A binder for this site on Mini-ribonuclease 3 from Bacillota faces a mixed chemical problem. Acidic side chains on the target's helices and loops lie beside aliphatic and aromatic ones, so the binder has to cover greasy surface without stranding nearby charges.

Target sequence: MFFKDLHIKDIADIPVLSLAYIGDAVYDLYVREHLLAKGCFKPTDLHKMAVVYVNAKGQKQSLMKIMDILTEKELNCVQRGRNAKPRSKPKNADAADYSYATALEALVGYLYINKEYERLDYLLGIMLDI

Starting 79-residue minibinder: SKEEFLELVARILKATKILYRMAKKKGRKKLMKVVIKFLKDLIKEAKKRLKKGEVDKDKFRKFHRKRQPKVVEVMKEDQ

The two are predicted to dock like this:
């Protein structure tokens, strides 16, 4: 998963929406890899199944599975992601679903950037029912 | 309520058992030892609170959250 040993300076200063931006990509990759591991090889099936997990509703449901097992630092990251206010709202989206989806992506980005890969794998395993 | 307390305990114990199985599958012996101790401590505290009728889920959640960093620290050591 990690192609290079990159050095990111001032990790603590990364805005929560930037963490969510990274986490969106990381979560999507994890979902697609797990679907391949389950034998979902056809691109159209892979896409259809991945959307169930990576849409805002699916991400909220995944986050709810792990809320009770988060550390204080992880919960703080989730709360920052929930409280983040994007400049524009999607027109026909449930605002609560998007706030929780942003929180999940921020948490995933936080763990990935901080190189907490074992913790990330554990939490993703619970979220994806592995 | 007592029911909500027991549901929280069940969710936390299930997640902790999943961590143990992951550690065992990967051959992470130090993590297995720390997770087993953590699991035993959680069970002991839950039983103690049930016996005393002190079934506040938020207080048990805090007990769990306070002790989790030791387990997470060991997870990071093996990366």
């Amino acid at each position: 998963m990690f192609f290079k040993d990159l050095h990111i300076k001032d990790i603590a200063d990364i805005p929560v929406l930037s963490l969510a931006y990274i986490g969106d990509a990381v979560y999507d990759l994890y979902v697609r890899e797990h679907l391949l591991a389950k034998g979902c090889f056809k691109p159209t099936d892979l896409h259809k199944m991945a959307v169930v997990y990576v849409n805002a509703k699916g991400q909220k449901q995944s986050l709810m599975k792990i809320m009770d097992i988060l550390t204080e630092k992880e919960l703080n990251c989730v709360q920052r992601g929930r409280n983040a206010k994007p400049r524009s709202k999607p027109k026909n989206a449930d605002a609560a679903d998007y706030s929780y989806a942003t929180a999940l992506e921020a948490l995933v980005g936080y763990l990935y950037i901080n190189k907490e890969y074992e913790r990330l794998d554990y939490l993703l395993g619970i979220m994806l029912d592995i | 309520s007592k029911e909500e307390f027991l549901e929280l305990v069940a969710r936390i114990l299930k997640a902790t058992k999943i961590l143990y199985r992951m550690a065992k599958k990967k051959g992470r012996k130090k993590l297995m030892k720390v997770v087993i101790k953590f699991l035993k401590d959680l069970i002991k505290e839950a039983k103690k609170r049930l016996k005393k009728g002190e079934v506040d889920k938020d207080k048990f959640r805090k007990f769990h959250r306070k002790r989790q960093p030791k387990v997470v620290e060991v997870m990071k050591e093996d990366q």

The binder meets the target mainly through helices 1 and 3. All structures and binding outcomes here come from computational prediction, not measurement. Each design is compared with the parent sequence, meaning the best so far, and residues belong to the binder unless marked as the target's.

## Design 1: L19K, R28I

L19 in helix 1 rests against target Y122, and loop residue R28 forms a salt bridge with target E118. Predicted binding is sharply reduced, with no reliable placement of the binder. A charge beside the ring or the loss of the ion pair could each be responsible.

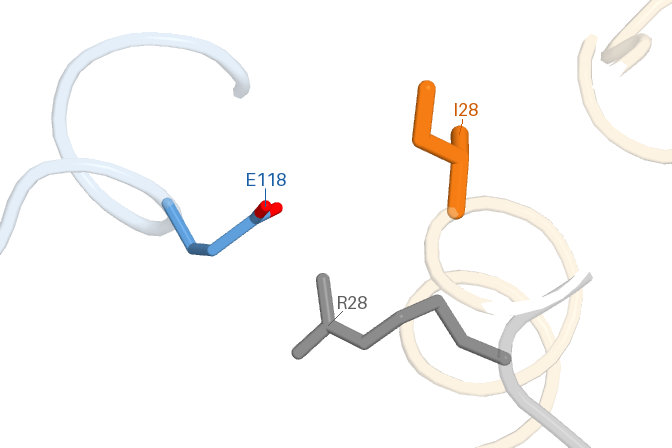
R28I near target E118, overlaid on the parent's pose, with the old side chain gray, the new one orange and target residues blue. Each close-up shows one of several predicted models, with close polar atoms joined by dashes; the description keeps to bonds found in a majority of the models.

## Design 2: R11N, I12M

In helix 1, R11 pairs with target D68, which I12 only grazes. The modelled interaction gets much weaker, and no dependable pose emerges. Asparagine is short and neutral, so the missing salt bridge is the likelier cause, though I12M is not tested separately.

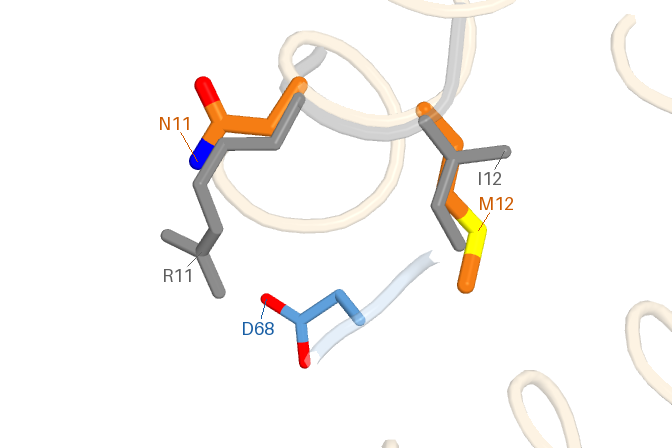
R11N and I12M near target D68, overlaid on the parent's pose.

## Design 3: L19N, R61I, M75D

L19 touches target Y122. In helix 3, R61 bridges to target D68, and M75 lies against target E118, R119 and Y122. Predicted binding falls steeply and the pose becomes uncertain. Plausibly, isoleucine gives up an ion pair while aspartate replaces a greasy contact with negative charge near target E118.

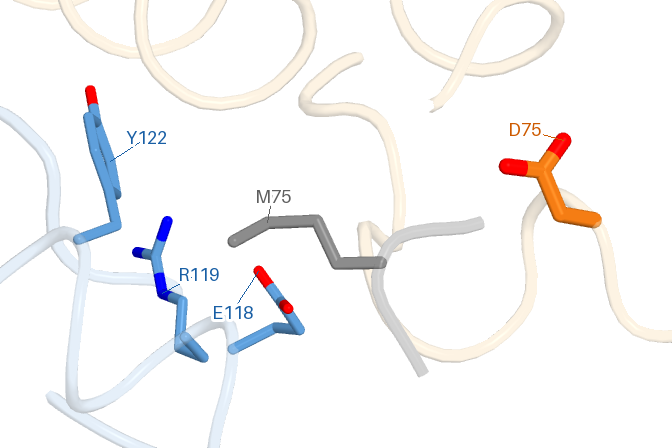
M75D overlaid on the parent's pose beside target E118, R119 and Y122.

## Design 4: L19N, Q79E

L19 contacts target Y122, while the terminal Q79 hydrogen bonds to the backbone of target K115, Y117 and E118. Predicted binding is essentially unchanged, and the parent stays. N19 still reaches the tyrosine, whereas E79 makes no lasting contact. Unless the effects cancel, both substitutions are tolerated, which points to R61I or M75D as the trouble in design 3.

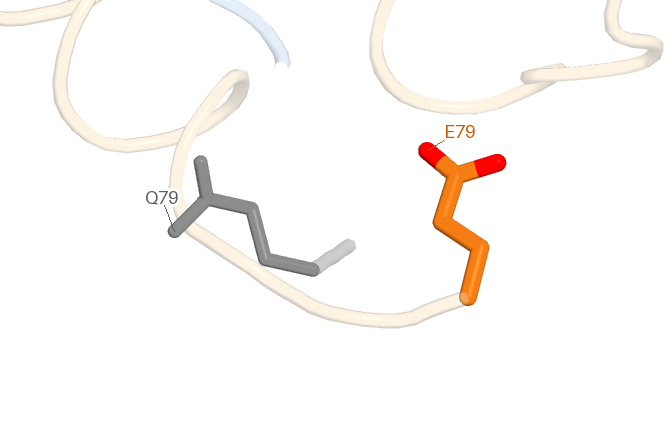
Q79E with the old binder overlaid on the new pose and no target residue close enough to draw.

## Design 5: R65K, V72L

Both sit in helix 3. R65 lies along target E72 and L75, forming a salt bridge with the glutamate, and V72 touches target R119. The modelled interaction gets weaker. L72 keeps its contact, but K65 only skims the surface; M75 also loses target Y122, and K76 loses target E116. Lysine may be unable to reproduce arginine's reach and flat packing, or the larger leucine may nudge the helix away.

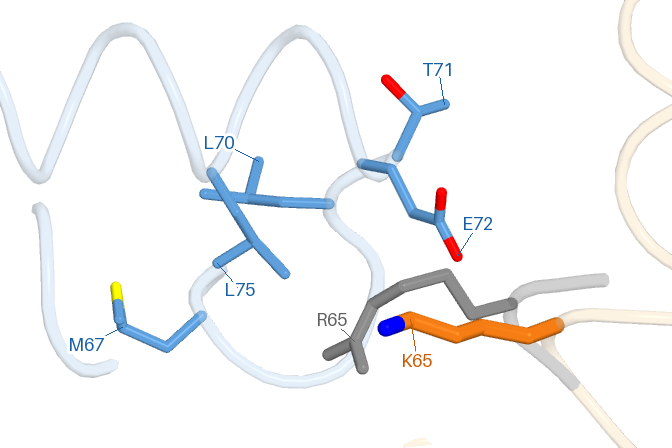
R65K near target L70, E72 and L75.

## Design 6: Q68R, M75K

Q68 in helix 3 hydrogen bonds to target R119 and the backbone of target I69, and M75 covers target E118, R119 and Y122. Predicted binding is greatly reduced, leaving no trustworthy pose. Both substitutions put positive charge near target R119, so repulsion is a reasonable guess.

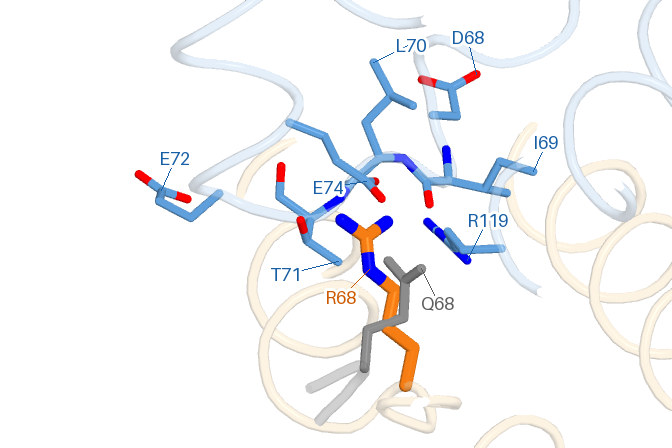
Q68R overlaid on the parent's pose near target I69, L70, T71 and R119.

## Design 7: L8K, K26R

At opposite ends of helix 1, L8 touches target D68 and K26 pairs with target D121. The modelled interaction holds about level, so neither substitution is kept. K8 adds a salt bridge to target D68, R26 bridges to both target E118 and D121, and M22 picks up target E118. These acids already have partners, which may be why extra ion pairs add little.

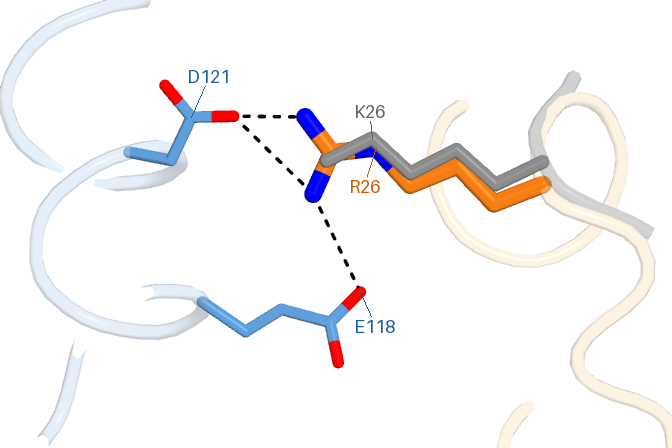
K26R beside target E118 and D121.

## Design 8: E73K, D78N

Neither E73 nor D78, both late in helix 3, has a stable contact with the target. Predicted binding is improved, and both substitutions enter the parent sequence. The new residues make no stable contacts either, so direct interactions do not explain the gain. Removing two acids and adding a base may suit this acidic site at longer range.

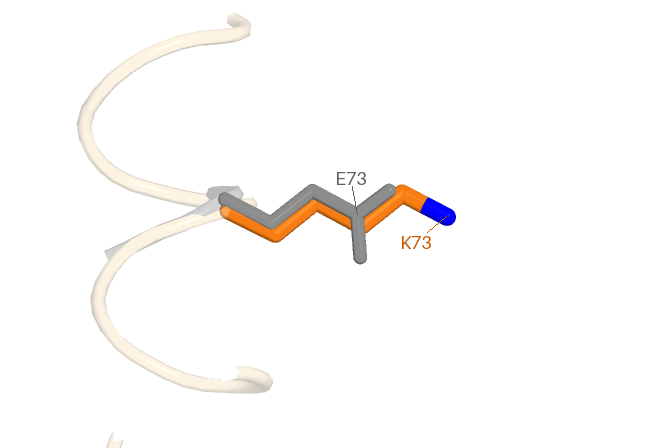
E73K, with no target residue close enough to draw.

## Design 9: M22F, K59E, Q68L

M22 in helix 1 lies on target D121 and Y122. In helix 3, K59 has no regular partner, and Q68 hydrogen bonds to the backbone of target I69. The modelled interaction gets stronger, and all three are carried forward.

F22 extends its coverage to target E118, L68 settles against target L70 and T71, and E59 stays out of contact. Meanwhile M75 loses target E118 and Q79 loses target E116. Better nonpolar packing at 22 and 68 probably outweighs these losses and the forfeited hydrogen bond, though the credit cannot be divided.

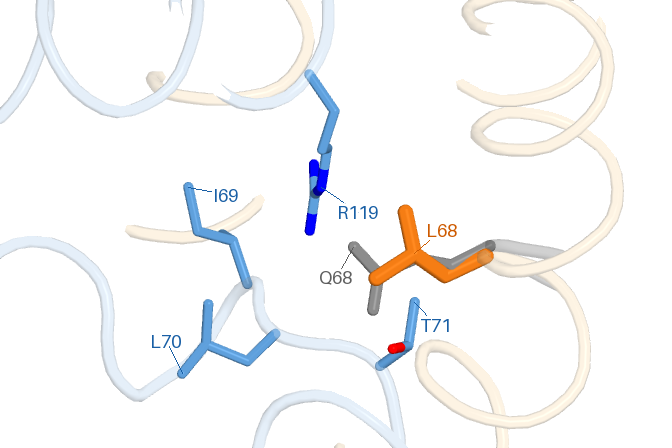
Q68L among target I69, L70, T71 and R119.

## Design 10: F22K, K26N, L68M

F22 covers target E118, D121 and Y122, K26 pairs with target D121, and L68 sits on target L70 and T71. Predicted binding is reduced. K22 takes over the salt bridge but leaves target E118, which N26 hardly reaches. M68 keeps the leucine's contacts and adds target I69, while K76 loses a backbone hydrogen bond to target N114. A relocated ion pair may be poor compensation for the aromatic ring.

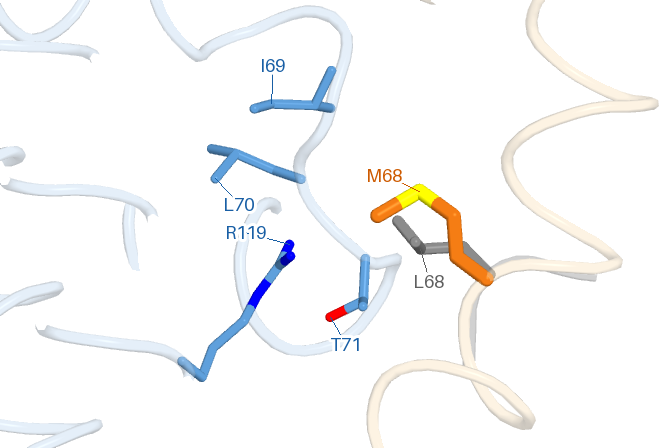
L68M among target I69, L70, T71 and R119.

## Design 11: L19I, P69Q, K76I

L19 rests on target Y122. In helix 3, P69 brushes target T71, and K76 touches target E116 and hydrogen bonds to the backbone of target N114. The modelled interaction weakens drastically, with no credible pose. Isoleucine cannot supply lysine's hydrogen bond, and replacing proline could reshape the helix, but the causes are not separated.

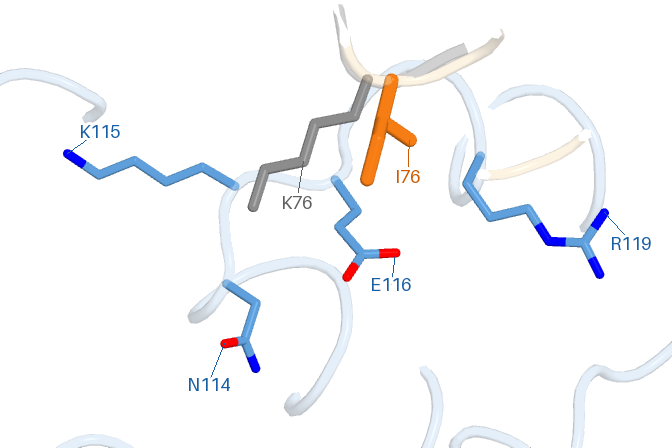
K76I near target N114, K115, E116 and R119.

## Design 12: R61L, L68Q

R61 forms a salt bridge with target D68, and L68 contacts target L70 and T71. Predicted binding declines. L61 still touches the aspartate but cannot pair with its charge. Q68 regains its backbone hydrogen bond to target I69 while giving up target L70. The result fits a preference for a base at 61, a nonpolar residue at 68, or both.

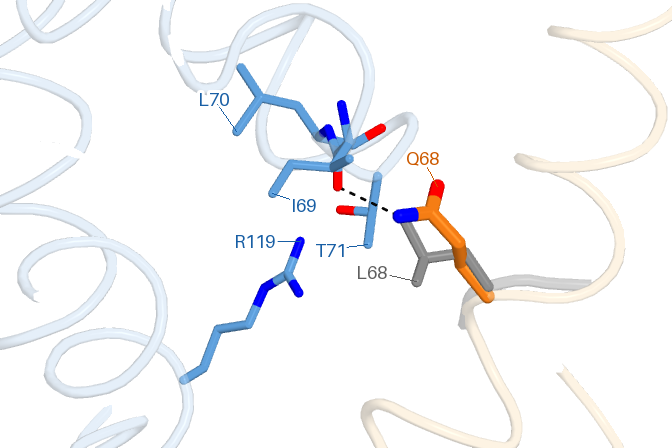
L68Q beside target I69, L70, T71 and R119.

## Design 13: R11Y, F22Y

R11 pairs with target D68, and F22 spans target E118, D121 and Y122. Predicted binding is heavily reduced, and the binder's position is unresolved. As in design 2, the charge at 11 is gone, though the extra hydroxyl at 22 may also be hard to accommodate.

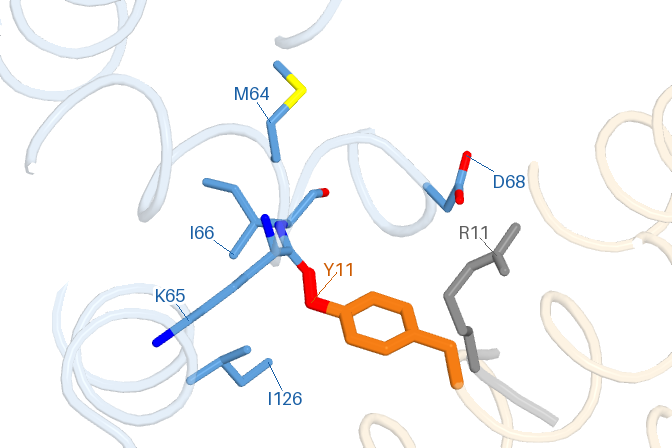
R11Y near target K65, I66, D68 and I126.

## Design 14: L19Y, F22L

L19 and F22 both lean on target Y122, with F22 also reaching target E118 and D121. The modelled interaction gets far weaker. Y19 keeps target Y122, adds target I126 and hydrogen bonds to target R119, but L22 retains only the tyrosine. Despite gains elsewhere, the hydrogen bonds from the backbone of A15 to target Y122 and from K76 to target N114 disappear. Moving the bulk from 22 to 19 probably disturbs the fit around the target's ring.

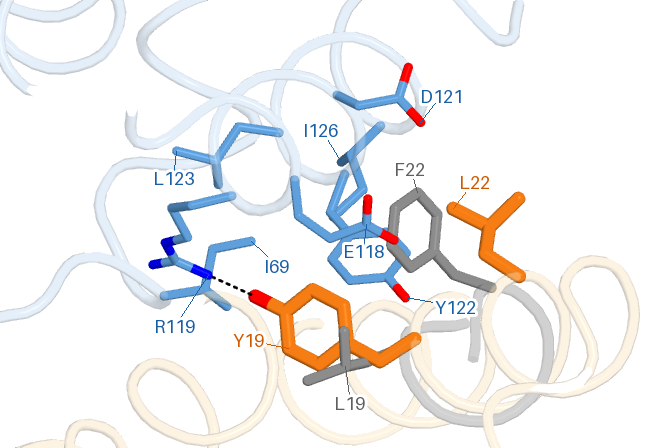
L19Y and F22L around target R119, Y122 and I126.

## Design 15: R28K, R65K, P69Q

R28 pairs with target E118, R65 lies on target E72 and L75, and P69 grazes target T71. Predicted binding drops a long way. The binder shifts, both lysines make only glancing contact, and Q69 makes no steady one. I18 also leaves target I126, and K76 loses target N114. Conserving charge may not be enough at the arginine positions, although the proline substitution could contribute.

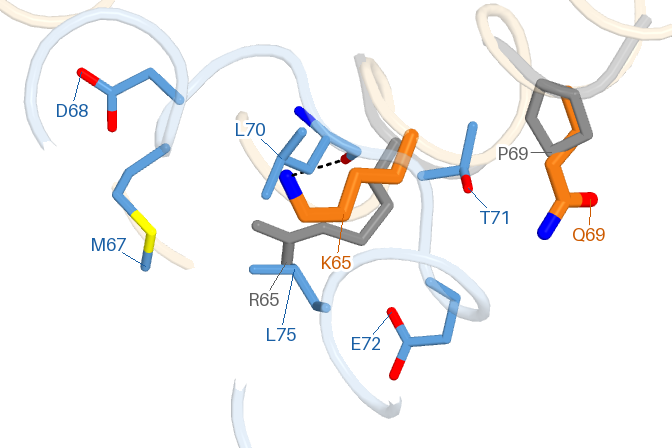
R65K and P69Q near target L70, T71, E72 and L75.

## Design 16: R11I, L68I, K76R

R11 bridges to target D68, L68 touches target L70 and T71, and K76 engages target N114 and E116. The modelled interaction is much weaker, and no convincing pose is found. Two substitutions are conservative, so suspicion falls again on the lost charge at 11, without proving it.

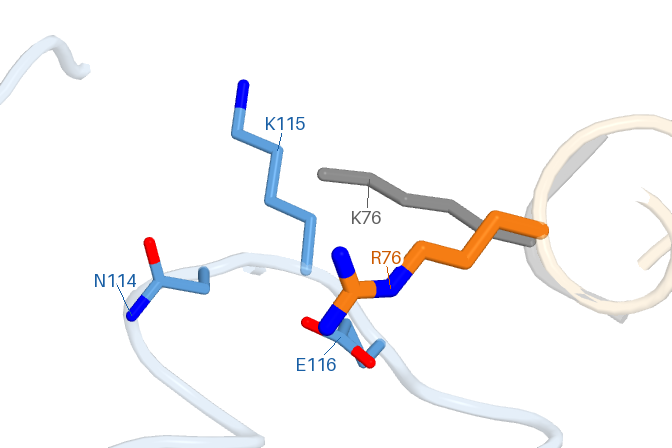
K76R overlaid on the parent's pose near target N114, K115 and E116.

## Design 17: A15L, L68Y

A15 in helix 1 touches target I69, and its backbone hydrogen bonds to target Y122. L68 rests on target L70 and T71. Predicted binding is markedly reduced. L15 keeps the alanine's contacts and reaches target I126, which I18 loses. Y68 trades target L70 for target I69 and R119, hydrogen bonding to the latter, and K76 swaps its hydrogen bond to target N114 for a salt bridge with target E116. Two larger side chains may crowd the middle of the interface.

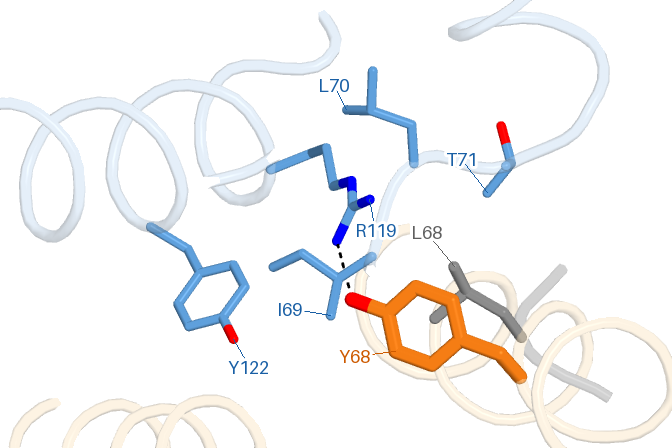
L68Y among target I69, L70, T71, R119 and Y122.

## Design 18: R61E, K76I, Q79M

R61 pairs with target D68, while K76 and Q79 hydrogen bond to the target backbone between N114 and E118. The modelled interaction weakens severely, and the pose is unreliable. E61 would set acid against acid, and neither nonpolar replacement can make the side-chain hydrogen bonds.

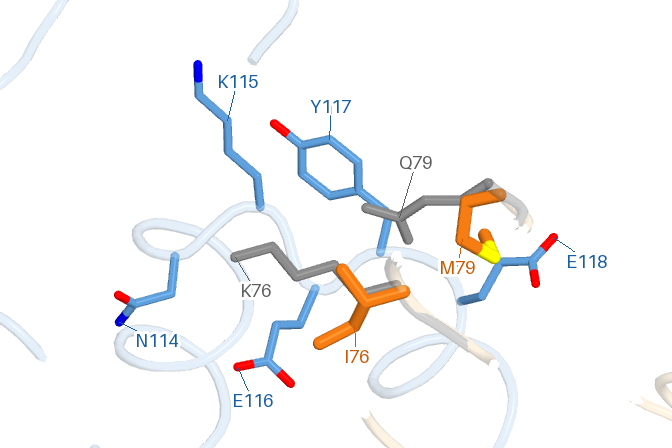
Q79M and K76I overlaid on the parent's pose near target N114 through E118.

## What the predictions favor

The best sequence is design 9, which carries M22F, K59E, Q68L, E73K and D78N and has far better predicted binding than the start.

Final sequence: SKEEFLELVARILKATKILYRFAKKKGRKKLMKVVIKFLKDLIKEAKKRLKKGEVDKDEFRKFHRKRLPKVVKVMKENQ

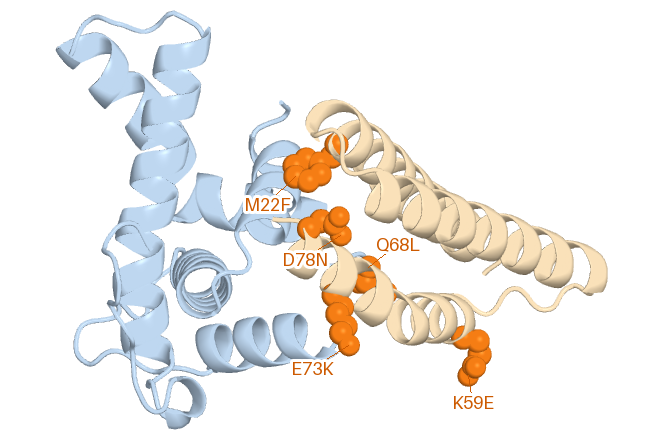
The final complex, with the target pale blue, the binder pale orange and side chains that differ from the start as orange spheres.

The predictions favor a nonpolar core around target Y122 and I69: a small A15 alongside I18 and L19, aromatic F22, and uncharged M75. Leucine at 68 suits target L70 and T71. Around that core, they favor R11 and R61 against target D68, K26 against target D121, R28 against target E118, R65 along target E72 and L75, and K76 by target N114 and E116. Less negative charge near the binder's C-terminus may also help.

Designs fare worse when they lose those arginines, even to lysine, put a charge at 75, or add bulk at 15, 19 or 68. Extra salt bridges to already paired acids bring no clear predicted gain, and Q79's hydrogen bonds appear dispensable. Because every design combines substitutions, these preferences for individual positions remain inferences.